# Edits to an antibody Fv against the ribonuclease P protein component

The target was the ribonuclease P protein component from a Verrucomicrobiota bacterium.

Target sequence: MPAEERERYRFPKACRLSRSIEFQLVRQAGKAWTGRHLVLAVLVRADTDRPHLGIVTTRKVGTAVIRNRIRRRIREIFRLHQFELISGIWLVTIARMSAATARFKDLERDWLRLAERASILARS

Starting Fv sequence: VH: EVQLVESGGGLVKPGGSLRLSCAASGFTFSDLAMHWVRQTPEKRLEWVATITANGGSTYFPDSVKGRFTISRDNAKNSLYLQMNSLRAEDTAVYYCARDSIGISNLITLEMDVWGQGTTVTVSS VL: DIVMTQTPLSLSVTPGQPASISCKSSQRLVDKNGVNPLNWYLQKPGQSPQLLIYYASNRYSGVPDRFSGSGSGTDFTLKISRVEAEDVGVYYCMQYLQLPPTFGGGTKVEIK

All structures and binding outcomes described here were computed, and none was measured.

## Candidate 1: L:V35N

L:V35N rendered the binder less sticky toward the target in the prediction. (H: and L: mark the binder's heavy and light chains, target residues carry no prefix, and each chain is numbered sequentially.) In CDR-L1, L:V35 had rested against R36. The variant could not be placed reliably, so loss of that nonpolar contact was only a possible cause. The starting design remained the reference, the best design so far.

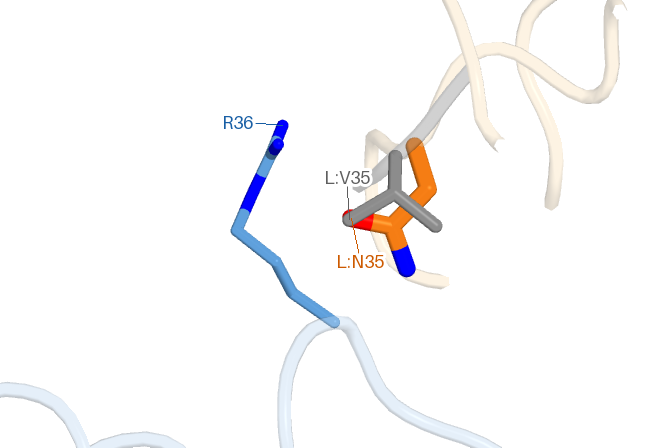
L:V35N is laid onto the earlier pose beside R36, with the old side chain gray, the new one orange and the target blue. Here and below, any dashes link polar atoms that lie close in one sampled model; the text counts only contacts that most of the models share.

## Candidate 2: H:S104A

With H:S104A applied, predicted binding was enhanced. This CDR-H3 position gave up a hydrogen bond to the backbone of V26 but kept its main-chain bond with R27 and its packing against G30 and K31. Elsewhere, L:N58 gained a hydrogen bond to the R36 backbone. The serine hydroxyl was apparently dispensable, perhaps because a methyl group costs less to bury. The edit entered the reference.

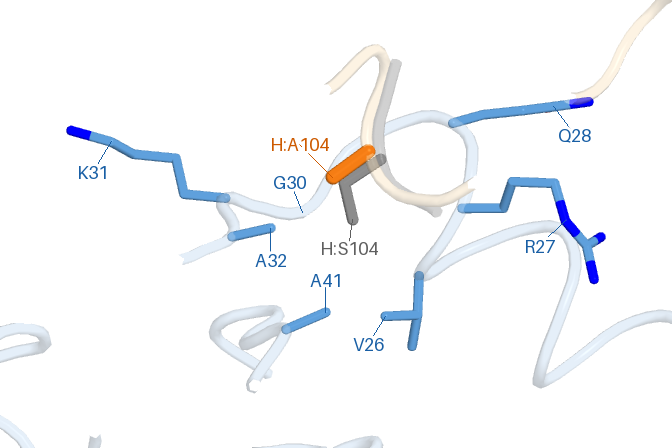
H:S104A is shown with target residues including V26, R27, G30 and K31.

## Candidate 3: H:A53G + L:N33D + L:V35N

The H:A53G + L:N33D + L:V35N variant was a stronger predicted binder than the reference. In CDR-L1, L:D33 kept a backbone hydrogen bond to R113, packed against that residue and replaced simple contact with R117 by a salt bridge. L:N35 only grazed G35 and R36, while H:G53 in CDR-H2, like the alanine, made no lasting contact.

L:Y60 and L:S61 also reached K60, although hydrogen bonds from L:Y55 to T34 and from L:N58 to the R36 backbone disappeared. An acid plausibly suited the arginine-bearing helix, but no single edit could be credited. All three were carried forward, including the one that had been unfavorable alone.

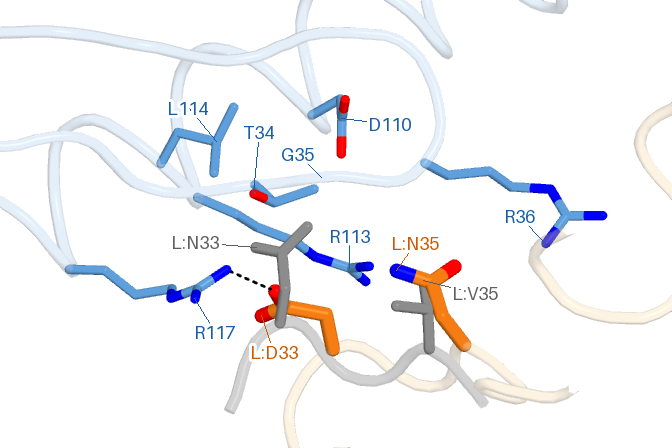
L:N33D and L:V35N are shown with target residues including G35, R36, R113 and R117.

## Candidate 4: L:Y54L

The computed effect of L:Y54L was a large reduction in target engagement. The framework tyrosine had lain against R96 and M97 and hydrogen-bonded to the M97 backbone. Leucine offers neither a flat ring nor a hydroxyl, which may explain why no dependable complex emerged. The tyrosine stayed.

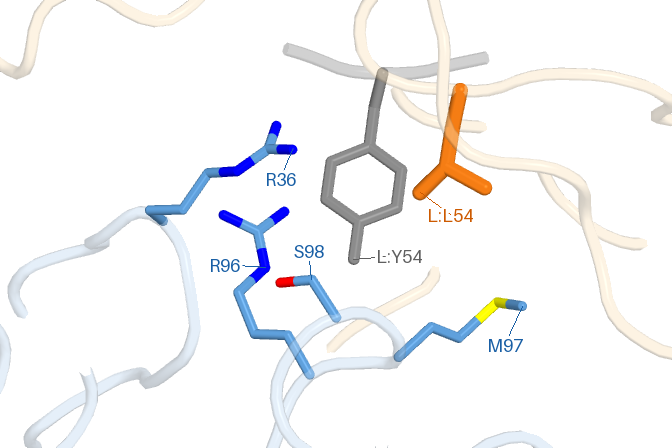
L:Y54L is shown near target residues R36, R96, M97 and S98.

## Candidate 5: H:D112R + L:D33E + L:S61Y

After H:D112R + L:D33E + L:S61Y, predicted binding went down sharply. In the reference, H:D112 of CDR-H3 paired with K60, L:D33 paired with R117, and L:S61 of CDR-L2 touched K60 and M97. An arginine facing K60 could have turned attraction into repulsion, but the variant's placement was uncertain and the edits could not be separated. The set was discarded.

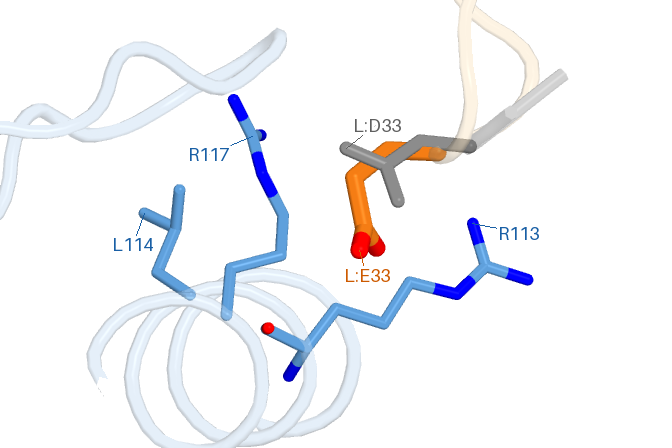
L:D33E is laid onto the earlier pose near target residues R113, L114 and R117.

## Candidate 6: L:K32S

L:K32S left the modelled binder about as sticky as before. Neither lysine nor serine at this CDR-L1 position held a steady contact in this background, so there was probably little to gain or lose. The reference was unchanged.

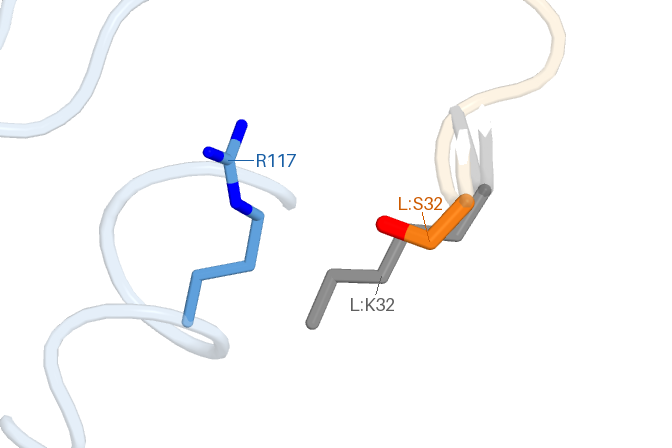
L:K32S is shown with target residue R117.

## Candidate 7: L:S61Y

With L:S61Y applied alone, binding was expected to be enhanced. Tyrosine touched K60 and M97, as serine had, but its ring presumably covered more of their long aliphatic side chains. Across the interface, H:S30 gained a hydrogen bond to Q28 and H:I103 lost contact with I94. The edit joined the reference, showing that an unfavorable combination such as candidate 5 can conceal a useful member.

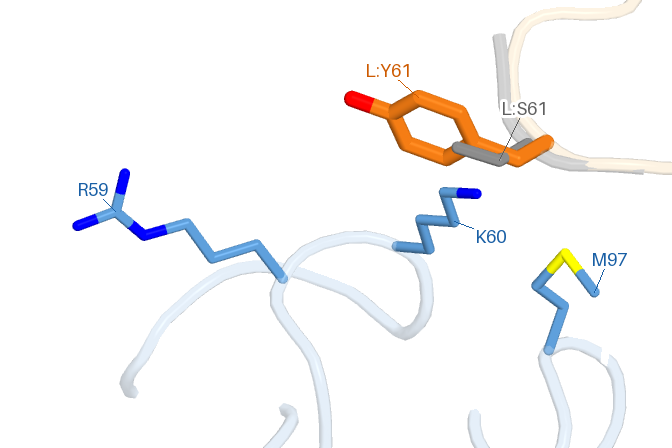
L:S61Y is shown beside target residues R59, K60 and M97.

## Candidate 8: H:L106V + H:D112N + L:Y54H

The H:L106V + H:D112N + L:Y54H variant was predicted to be a far weaker binder than the reference. The edits shortened a CDR-H3 side chain that had covered A32, W33 and T34, neutralized the partner of K60, and put a smaller, more polar ring where tyrosine had met R96 and M97. Any of these could have mattered, and no trustworthy structure was available to distinguish them. None was kept.

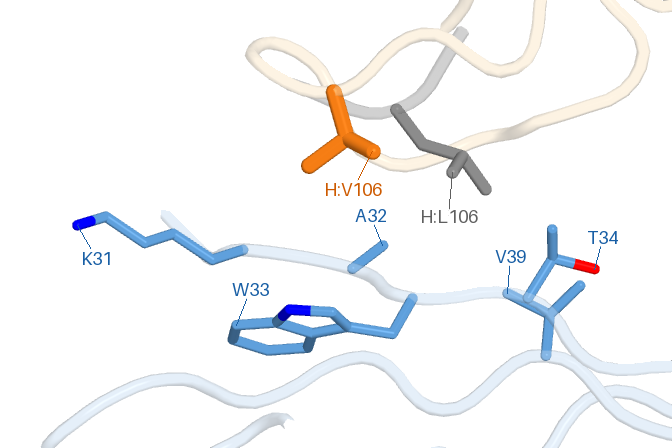
H:L106V is superimposed on the earlier pose with target residues including A32, W33 and T34.

## Candidate 9: L:D33E

The effect of L:D33E was to reduce predicted target engagement. Glutamate preserved the salt bridge with R117 and the contacts with R113, and added packing against R117. Elsewhere, H:I103 regained I94, but H:S30 lost Q28, H:L106 lost W33 and L:Y54 lost M97. Accommodating the extra methylene may have shifted the Fv at the expense of distant contacts. Aspartate was retained.

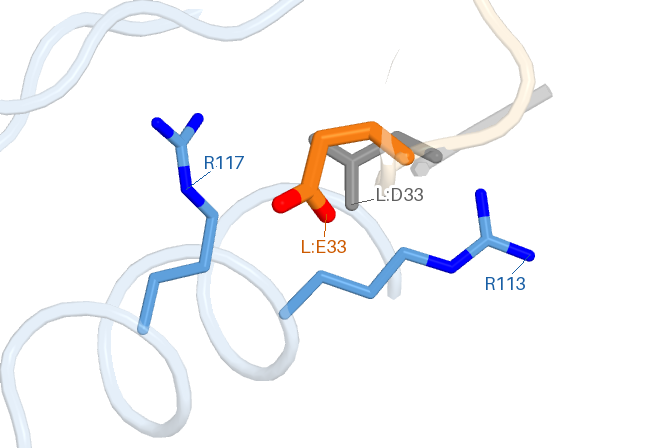
L:D33E is shown with target residues R113 and R117.

## Candidate 10: H:R98D + H:N105H + L:Y61F

Under H:R98D + H:N105H + L:Y61F, computed binding fell steeply. In CDR-H3, H:R98 had sat near the like-charged K60, while H:N105 had touched K31 and bonded to the A32 backbone. L:Y61 had leaned on K60 and M97. Reversing the charge might have relieved repulsion, but an arginine at the base of CDR-H3 often supports the loop's shape. Without a reliable bound arrangement the cause stayed open, and the reference stood.

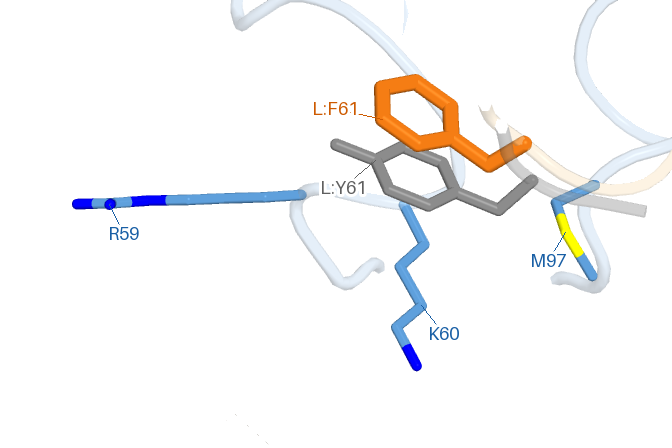
L:Y61F is laid onto the earlier pose beside target residues R59, K60 and M97.

## Candidate 11: H:L32Y

H:L32Y made the binder stickier toward the target in the model. Neither residue at this CDR-H1 position touched the target consistently, so direct contacts did not explain the gain.

The ring may instead have repositioned CDR-H3. There, H:I103 picked up I94, H:A104 met Q28, and H:N105 traded its contacts with K31 and A32 for a hydrogen bond to the G30 backbone, while H:I101 let go of R96. This candidate became the reference.

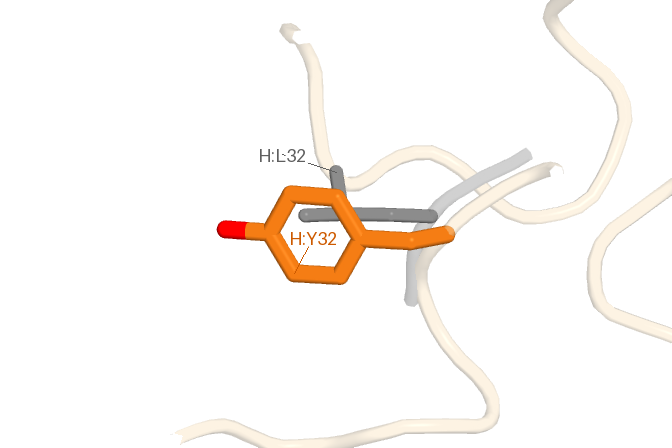
H:L32Y is shown with no target residue close enough to be drawn.

## Candidate 12: H:D31Q + H:I103H + L:N58D

With H:D31Q + H:I103H + L:N58D applied, predicted binding was greatly reduced. In CDR-H1, H:Q31 stayed against R27 but lacked the aspartate's hydrogen bond to Q28. In CDR-H3, H:H103 kept R27 and A32 and reached G30, K31 and the V26 backbone, but lost the hydrophobic contact with I94. In CDR-L2, L:D58 exchanged hydrogen bonds to R36 for a salt bridge, and packed against R36 and S98.

Hydrogen bonds from L:N35 and L:Y55 to R36 also vanished, as did the backbone bond from H:S30 to Q28. The new polar contacts apparently did not repay these losses, and the edits were dropped.

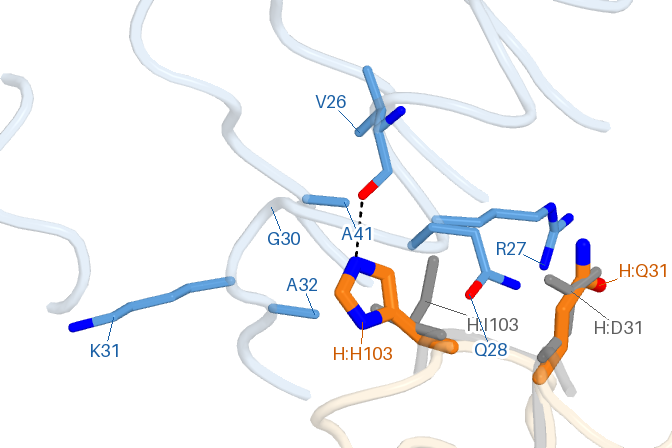
H:I103H and H:D31Q are shown with target residues including V26, R27, Q28 and A32.

## Candidate 13: L:D33N

The L:D33N variant was essentially no different from the reference in predicted binding. Asparagine replaced the R117 salt bridge with a hydrogen bond and packing, and met R113 through a backbone hydrogen bond. Together with the glutamate result, this suggested that length mattered more here than charge. The reference kept L:D33.

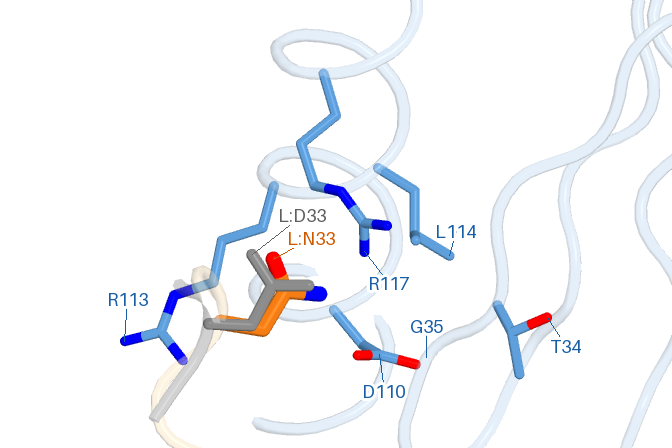
L:D33N is shown with target residues including D110, R113, L114 and R117.

## Candidate 14: H:T108F + L:D33N + L:Y61S

The modelled effect of H:T108F + L:D33N + L:Y61S was much poorer target engagement, with no well-defined complex. H:T108 in CDR-H3 had only brushed T34, and phenylalanine may have been too bulky there. L:Y61S removed the ring against K60 and M97, undoing an earlier gain, whereas giving up the R117 salt bridge had been neutral alone. The combination was not adopted.

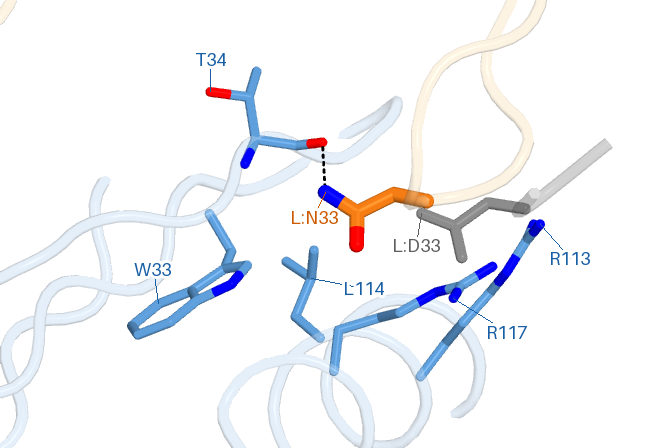
L:D33N is shown with target residues W33, T34, R113, L114 and R117.

## Candidate 15: L:Y54W

After L:Y54W, predicted binding stayed about level. Tryptophan maintained packing against R96 and extended to S98. H:I103 gained A41, while L:N58 lost its bond to the R36 backbone and L:Y61 lost M97. The contrast with leucine suggested that a broad aromatic face was what suited R96. With no clear gain, tyrosine remained.

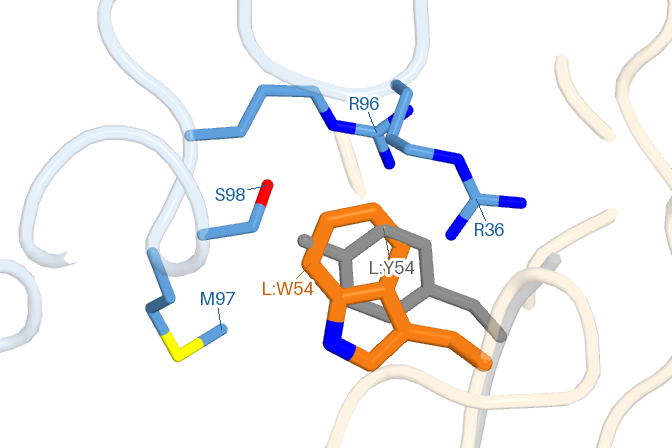
L:Y54W is shown near target residues R36, R96, M97 and S98.

## The final design

The best design overall was candidate 11, which carried H:L32Y + H:A53G + H:S104A + L:N33D + L:V35N + L:S61Y and was predicted to bind far better than the starting Fv.

Final sequence: VH: EVQLVESGGGLVKPGGSLRLSCAASGFTFSDYAMHWVRQTPEKRLEWVATITGNGGSTYFPDSVKGRFTISRDNAKNSLYLQMNSLRAEDTAVYYCARDSIGIANLITLEMDVWGQGTTVTVSS VL: DIVMTQTPLSLSVTPGQPASISCKSSQRLVDKDGNNPLNWYLQKPGQSPQLLIYYASNRYYGVPDRFSGSGSGTDFTLKISRVEAEDVGVYYCMQYLQLPPTFGGGTKVEIK

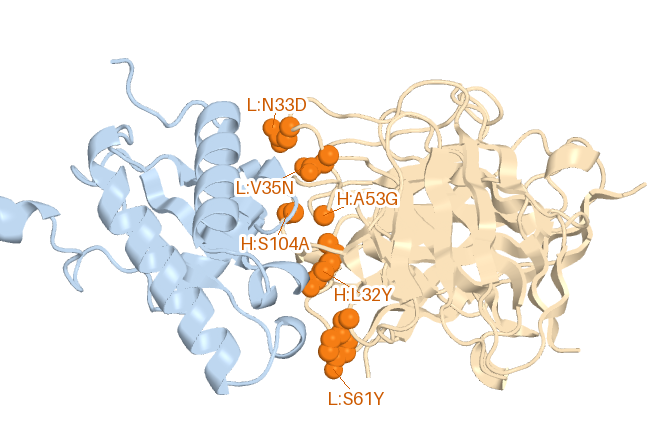
The whole final complex is shown with the target pale blue, the binder pale orange and the side chains that differ from the start as orange spheres.

## What the target wanted from a binder

The predictions favored a hydrophobic CDR-H3 surrounded by partners for the target's basic residues. H:I101, H:I103 and H:L106 covered the strand residues V39, I94 and A32, and alanine was preferred to serine at H:104. H:E110, H:D112 and L:D33 paired with R96, K60 and R117, respectively, although asparagine served about as well at L:33. Small polar side chains supplied hydrogen bonds, from L:N35, L:S57 and L:N58 to R36 and from H:S30 and H:D31 to Q28.

Large aromatics were favored at L:54 against R96, at L:61 against K60 and M97, and, apparently indirectly, at H:32. The predictions argued against leucine at L:54 and glutamate at L:33, and asparagine at L:35 was carried forward only alongside other edits. Removing the acid at H:112, reversing the charge at H:98, replacing H:I103 or H:L106, and enlarging H:T108 also warranted caution, although each was tested only in combination.